The target is a STAS/SEC14 domain-containing protein from Hyphomicrobiales. The site centres on a helix near its C-terminus, with the following loop and neighbouring strands.

Target sequence: MLSYVEHDNAQAVEIHIGGKVSTEEFDRVADKLEAFIARHGQVRVLEQISDFEGMDAAALWHDVKFSLRHLKDFNRIAIVCDPHIRNLWSSFVAPFITCEVEHFEPDQIAEARDWLMWPEGAADV

Starting binder, a 115-residue nanobody: QLQLVESGGGLVQAGGSMRLSCAASRNVPIGSVGWHRQAPGKQRELVAKIDSRGPYYADSVKGRFTISRDNTKNTVYLQMNSLKVEDTAVYYCVVGLYGQLETYWGQGTQVTVSS

The two are predicted to dock like this:
């Protein structure tokens, strides 16, 4: 299951990933996110992961292709998940990420939102 | 709408001290807080902030400036010591609402450091 929320004024999106993710769900969200990136350039992402059960092989291929197309389109990513998901993310996803990333525990979503919106230095002027 | 009321600016001699204050117009949960400044002819820059991970300072002000907050008064302070002429700028308070994707800016207060 994927949910997707846009915040145009903040140039940010919130994505909740739970259970299994189908190719159709991934492609719908990816299309929306590409349009959002086209409107704003670099964007900020809050990614909440709970009870993740994986994705089908086609969705995984689409995810890899999307990531490679957009390596530099993200300003910041906040990841809200439990520790074992964090370890998987660090091992398999982090090598493809060139922006600032912070990890938060499941009960720290408010802190994640605060961190996501407060740019470091003058970079967010 | 949240309004930020800044105070404490003005004229000070180099080597002097000044304290800026920023108070929120409503008693709401405040998340991250900080100060940015804009000197004449320059881009706005971060001076100091406090978030859940601690206080952070620009290299140009480390050891001279101290940011603090009083959560009971929803007020943020910037203590500026050993002021230099290059610290002359308009200083802006910035506040994020706890758990929300919104930030608010103060109107700015002028700080002028004379030699």
């Amino acid at each position: 299951m994927l949910s997707y929320v846009e915040h145009d004024n903040a140039q940010a999106v919130e994505i909740h990933i739970g259970g299994k993710v189908s190719t159709e769900e991934f492609d719908r969200v990816a299309d929306k996110l590409e349009a959002f990136i086209a409107r704003h350039g670099q964007v900020r992402v809050l990614e909440q992961i709970s009870d993740f059960e994986g994705m089908d092989a086609a969705a995984l291929w689409h995810d890899v292709k999307f990531s490679l197309r957009h390596l530099k389109d993200f300003n910041r990513i906040a990841i809200v998940c439990d520790p074992h998901i964090r370890n998987l993310w660090s091992s398999f996803v982090a090598p493809f990420i060139t922006c600032e990333v912070e990890h938060f525990e499941p009960d720290q979503i408010a802190e994640a939102r605060d961190w996501l919106m407060w740019p470091e230095g003058a970079a967010d002027v | 709408q949240l309004q930020l009321v800044e105070s404490g600016g003005g004229l000070v001699q180099a080597g002097g001290s000044m304290r800026l204050s920023c108070a929120a117009s409503r008693n709401v949960p405040i998340g991250s807080v900080g100060w940015h400044r804009q000197a004449p002819g320059k881009q706005r820059e971060l001076v100091a902030k406090i978030d859940s991970r601690g206080p952070y300072y620009a290299d140009s002000v480390k050891g001279r400036f101290t940011i603090s907050r009083d959560n009971t008064k929803n007020t943020v302070y910037l203590q500026m010591n050993s002021l230099k002429v290059e610290d002359t700028a308009v200083y802006y308070c910035v506040v994020g609402l706890y758990g929300q994707l919104e930030t608010y800016w103060g109107q700015g207060t002028q700080v002028t450091v004379s030699s």

Numbering runs sequentially along each chain, not by an antibody scheme. Every structure and binding outcome here comes from computation rather than measurement.

Initially, binder S32, H36, K49 and V94 surround target W118, while CDR3 lies along the helix. Each trial alters the best design so far, and its swaps carry forward only if the prediction improves.

## Trial 1

Could G99R cost the binder some of its grip on the target?

Prediction: Yes, the grip loosens. In CDR3, the backbone of G99 hydrogen-bonds to target D114. The arginine variant cannot be placed reliably, perhaps because such a close approach leaves little room for a side chain.

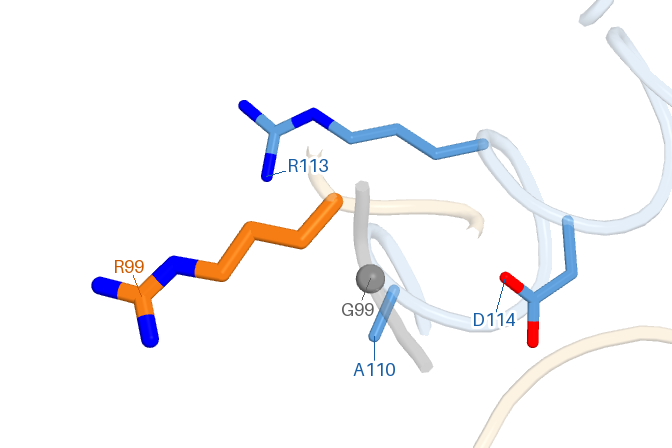
G99R overlaid on the earlier pose near target A110, R113 and D114, with the old side chain gray, the new orange and target residues blue. Here and below, any dashes link polar atoms that lie close in one sampled model; only those that persist from model to model count as bonds in the text.

## Trial 2

Does K49D/L97V strengthen the binder's hold?

Prediction: No, binding gets weaker. Binder K49 rests against target W118, and binder L97 grazes target D114. Aspartate may be too short to replace lysine against the ring, but the new pose is uncertain and either swap could be responsible.

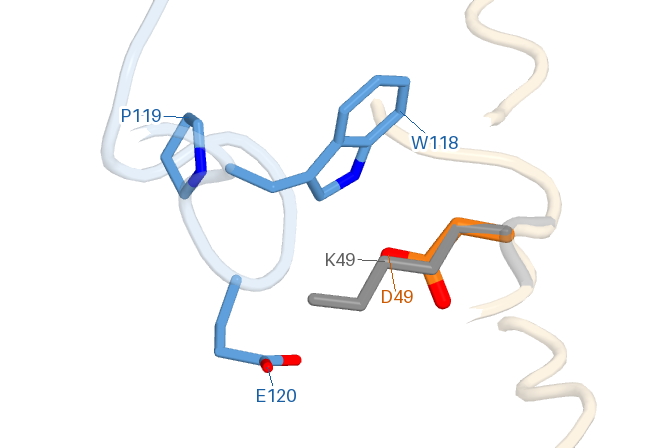
K49D overlaid on the earlier pose near target W118, P119 and E120.

## Trial 3

Would S32W/G99K make this binder worse or better?

Prediction: Worse. Two small binder residues, S32 against target W118 and G99 against target D114, become bulky. Crowding at either is plausible, though no dependable pose shows it.

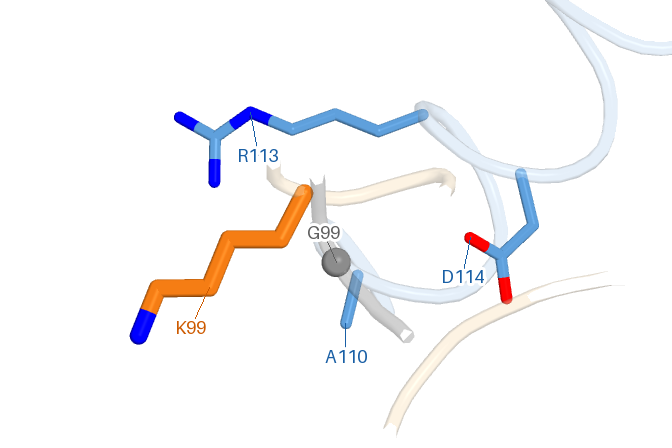
G99K overlaid on the earlier pose near target A110, R113 and D114.

## Trial 4

Is R53D positive, negative or null for affinity?

Prediction: Negative, most likely. In CDR2, R53 forms a salt bridge with target E102 and a hydrogen bond to the backbone of target H103. Aspartate is shorter and oppositely charged, so it probably forfeits both.

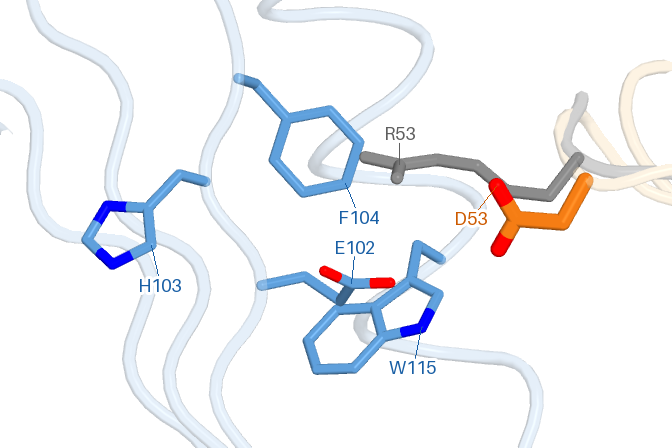
R53D overlaid on the earlier pose near target E102, H103, F104 and W115.

## Trial 5

Could G31N loosen the binder's grip?

Prediction: Yes, it loosens. G31 in CDR1 only brushes target D114, and the variant's placement is unclear, so contacts do not explain the loss. The loop may need glycine's backbone freedom.

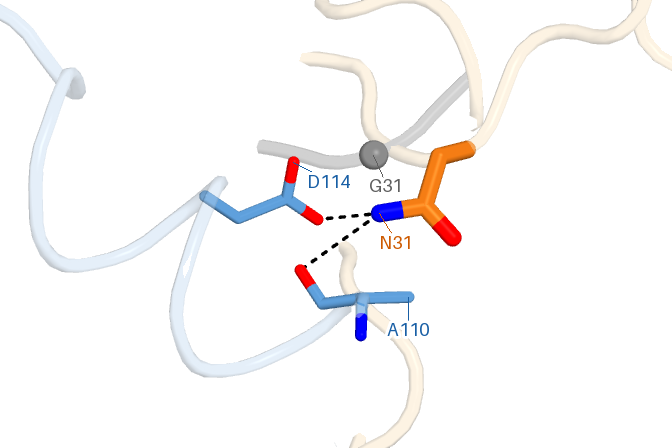
G31N near target A110 and D114.

## Trial 6

Does K49I/L101N strengthen binding?

Prediction: No, it weakens. Binder K49 meets target W118, while binder L101 lies across target H7, E14, R113 and M117. Polar asparagine may cover that patch poorly, but its effect cannot be separated from that of K49I.

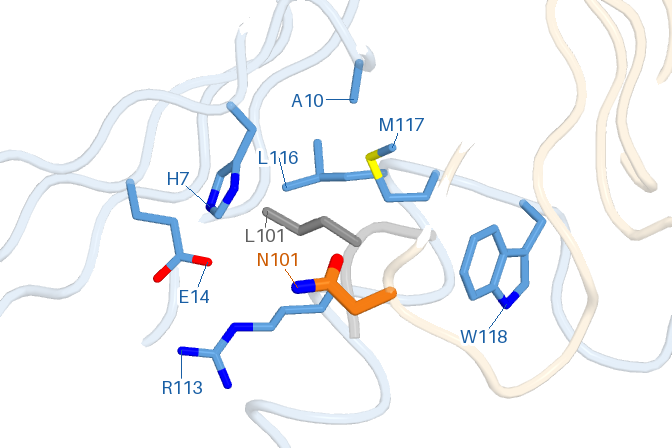
L101N near target H7, A10, E14, R113, L116, M117 and W118.

## Trial 7

Hypothetically, would G31Y/G99A make binding worse or better?

Prediction: Worse. Both binder glycines sit by target D114, with G99 bonded to it through the backbone. No trustworthy pose emerges, but the result fits the earlier suggestion that these positions have little tolerance for side chains.

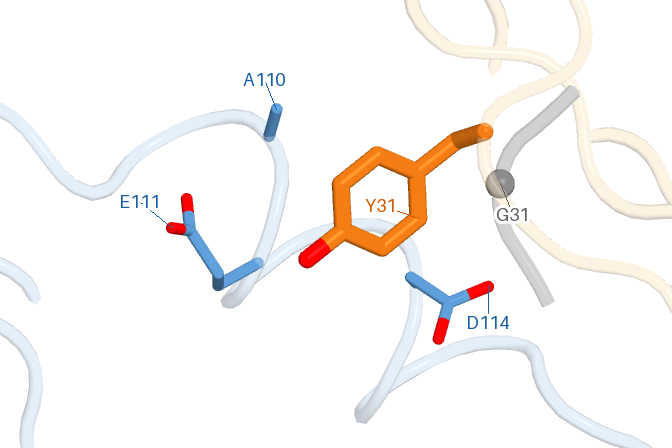
G31Y near target A110, E111 and D114.

## Trial 8

How does D51A/V95T rate for affinity: positive, negative or null?

Prediction: Negative, most likely. D51 in CDR2 scarcely reaches target W115, and V95 in CDR3 makes no lasting target contact. The contacts leave this unexplained, although the swaps might disturb the nanobody's own structure.

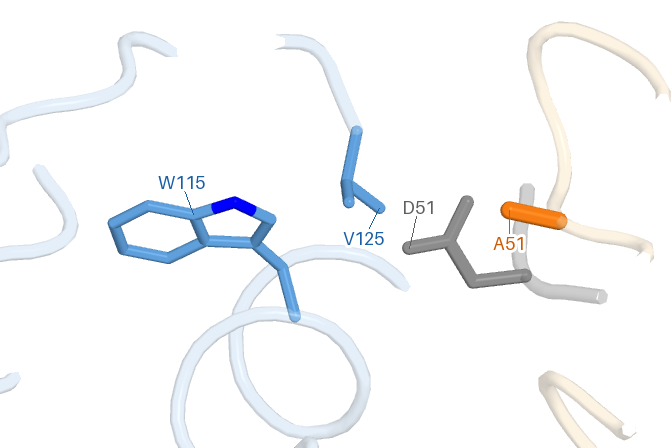
D51A near target W115 and V125.

## Trial 9

Could R53Y cost the binder some grip?

Prediction: Yes, the grip slackens. Tyrosine keeps much of the bulk of binder R53 but cannot form its salt bridge to target E102. Together with R53D, this suggests that the positive charge helps the starting design.

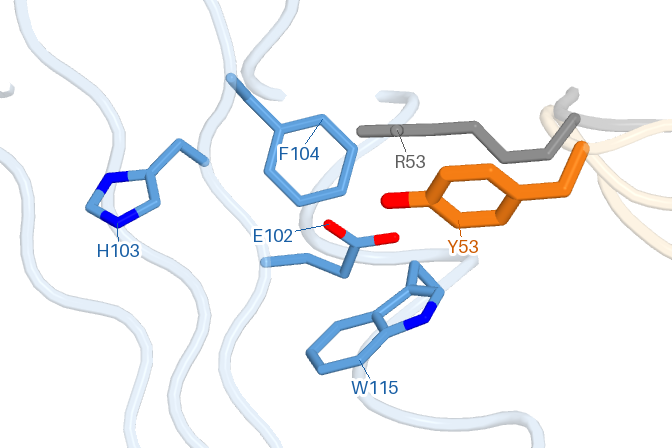
R53Y overlaid on the earlier pose near target E102, H103, F104 and W115.

## Trial 10

Does V94F/L101M give the binder a firmer hold?

Prediction: No, a weaker one. Binder V94 already touches target W118, so phenylalanine may crowd it. Flexible methionine may also fit less well than binder L101 between target H7 and M117. Neither idea is tested alone, and the start remains the best design so far.

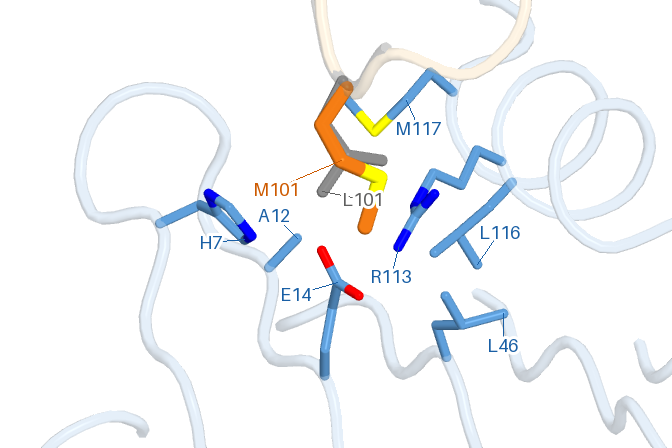
L101M near target H7, A12, E14, L46, R113, L116 and M117.

## Trial 11

Would G96V make this binder worse or better?

Prediction: Far better. G96 in CDR3 hardly reaches target W118, whereas valine nestles against D114, M117 and W118. Its compact, nonpolar side chain appears to fill a gap at the end of the helix.

Elsewhere, binder Q43 now meets target A122, binder L46 meets target W118, and binder T103 hydrogen-bonds to the backbone of target M117. G96V is carried forward.

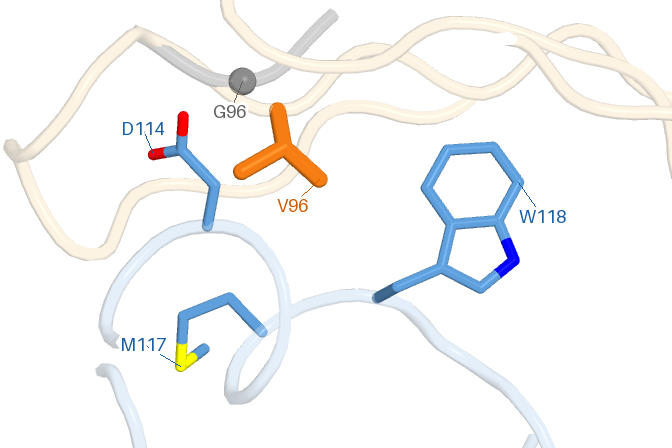
G96V near target D114, M117 and W118.

## Trial 12

Is G34Y/G99R positive, negative or null for affinity?

Prediction: Strongly negative, most likely. Binder G34 skims target W118, where tyrosine may not fit, and G99R again alters the residue bonded to target D114. That swap was unfavorable alone, so the share due to G34Y is unknown.

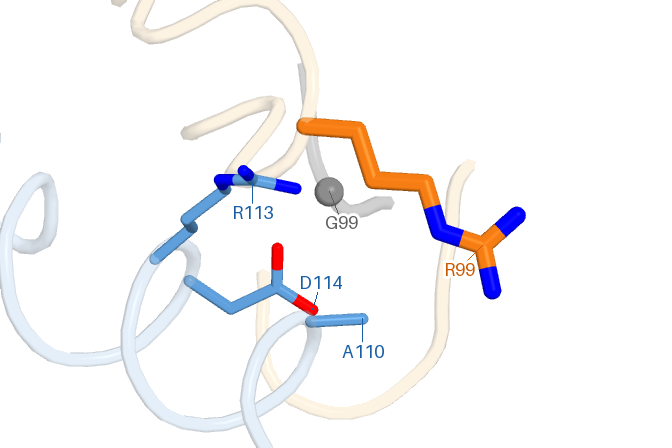
G99R overlaid on the earlier pose near target A110, R113 and D114.

## Trial 13

Could S32I/V33M cost the binder some grip?

Prediction: No, the grip tightens. In CDR1, S32 touches target W118, while isoleucine reaches both W118 and D114. Binder residue 33 only grazes W118 before and after, and binder Y98 regains a hydrogen bond to target E111 seen in the start. Added nonpolar surface at 32 is a plausible cause, but the swaps are not separated. Both are kept.

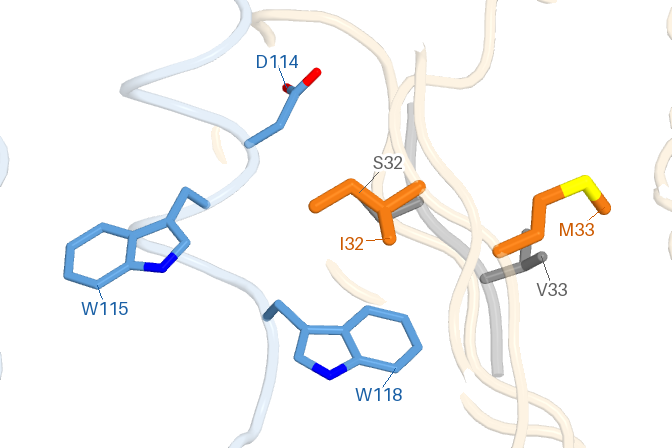
S32I/V33M near target D114, W115 and W118.

## Trial 14

Does R53T/L101Y strengthen the binder's hold?

Prediction: Yes, it strengthens binding. In the best design so far, binder L101 contacts target H7, R113 and M117. Tyrosine keeps these, extends to A10, A12 and E14, and hydrogen-bonds to E14. A ring with a polar tip seems suited to this partly nonpolar, partly charged patch.

Binder T53 makes no persistent contact, giving up arginine's salt bridge to target E102 and its packing against target F104. Binder Q43 also leaves target A122, and binder K49 loses a salt bridge to target E120. The tyrosine may outweigh these losses, though only the pair is tested. Both swaps carry forward.

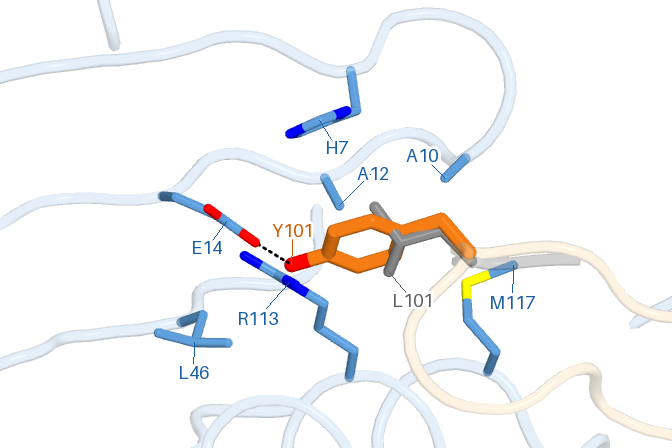
L101Y near target H7, A10, A12, E14, L46, R113 and M117.

## Trial 15

Hypothetically, would V96Y/Y98N make binding worse or better?

Prediction: Far worse. Tyrosine may overfill the space that binder V96 occupies among target D114, M117 and W118. Asparagine may fall short of target A110 and E111, where binder Y98 packs and hydrogen-bonds to the latter. Without a reliable pose or separate swaps, both explanations stay open.

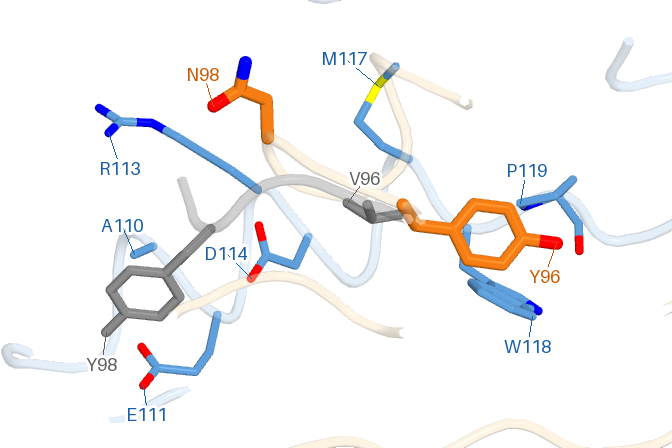
V96Y/Y98N overlaid on the earlier pose near target A110, E111, R113, D114, M117, W118 and P119.

## Trial 16

How does V96L/Y101F rate for affinity: positive, negative or null?

Prediction: Strongly negative, most likely. Phenylalanine lacks the hydroxyl with which binder Y101 can bond to target E14. Leucine is longer than binder V96 and branches differently, which may spoil the fit against target W118. Either modest change, or both, could be responsible.

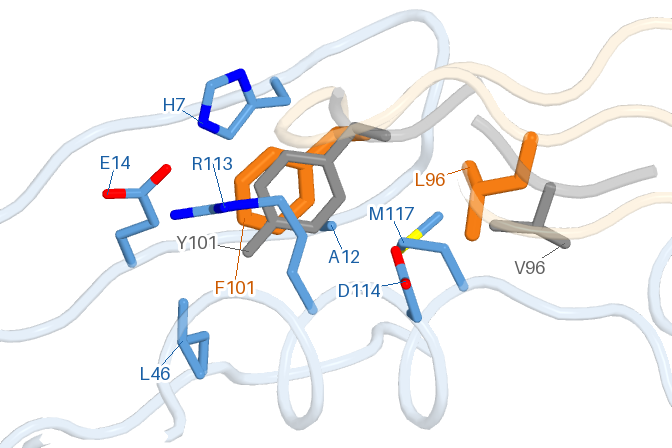
V96L/Y101F near target H7, A12, E14, L46, R113, D114 and M117.

## Trial 17

Could Y101V loosen the binder's grip?

Prediction: Yes, greatly. This swap isolates binder position 101. Valine is probably too short to span the patch from target H7 to M117, and its side chain cannot hydrogen-bond to target E14. Being nonpolar appears insufficient here.

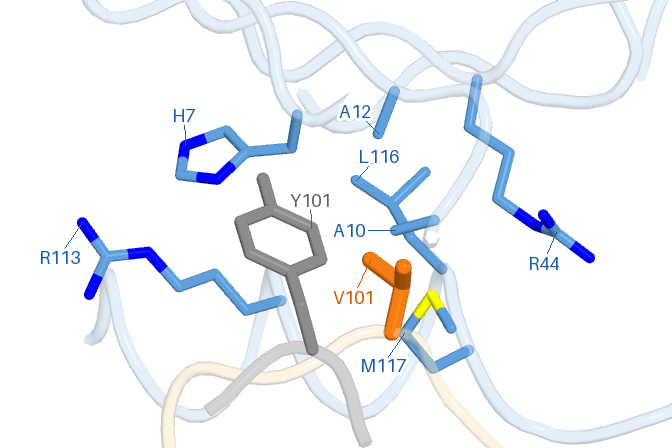
Y101V overlaid on the earlier pose near target H7, A10, A12, R44, R113, L116 and M117.

## Trial 18

Does Q100M strengthen binding?

Prediction: No, binding gets much weaker. Binder Q100 only brushes target D114, methionine makes no stable contact, and the binder shifts on the target. So slight a contact does not explain the loss. Glutamine may help shape CDR3.

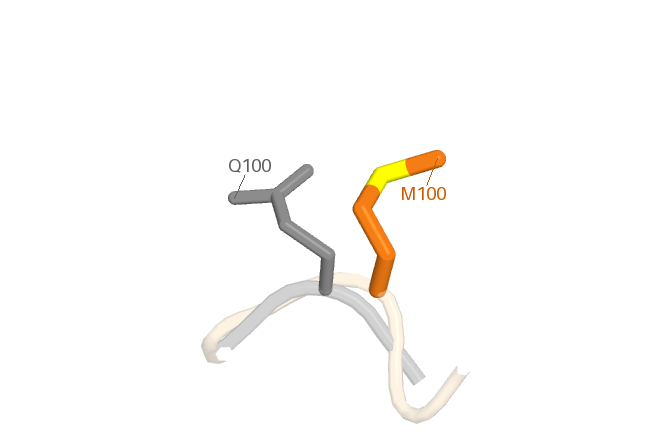
Q100M, with the old binder overlaid on the new pose and no target residue near enough to draw.

## What the target wants

The best design overall comes from trial 14. It carries S32I/V33M/R53T/G96V/L101Y and is predicted to bind far better than the start, with a confidently modelled interface.

Final sequence: QLQLVESGGGLVQAGGSMRLSCAASRNVPIGIMGWHRQAPGKQRELVAKIDSTGPYYADSVKGRFTISRDNTKNTVYLQMNSLKVEDTAVYYCVVVLYGQYETYWGQGTQVTVSS

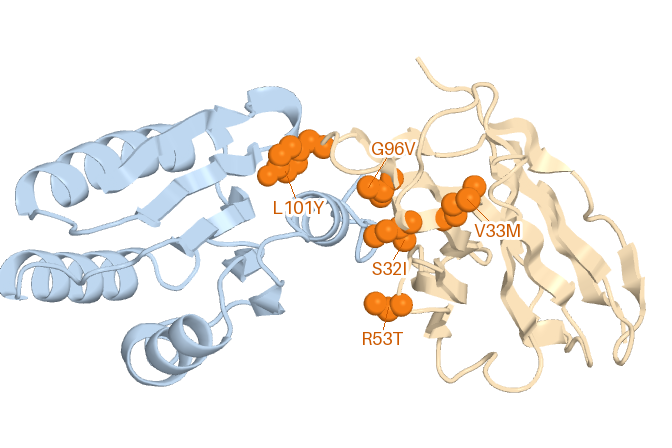
The final complex, with the target pale blue, the binder pale orange and side chains that differ from the start as orange spheres.

The predictions favor enclosing target W118 with binder I32, H36, L46, K49, V94 and V96. Valine is the preferred size at 96, and isoleucine at 32 is favored in combination with M33. Binder H36, V94 and W105 also cover target P119.

Along the helix, the favored design keeps binder Y98 against target A110 and E111, with G99 bonded to target D114 and T103 to the backbone of target M117. At binder position 101, it has a tyrosine that spans helix and strands and bonds to target E14. Binder R53 helps the start but can give way to threonine alongside L101Y.

The predictions argue against replacing binder G31 or G99, shrinking Y101 to valine, or putting methionine at 100. Extra bulk at binder positions 34 and 94, or anything larger than valine at 96, also looks risky, although that evidence comes only from paired swaps.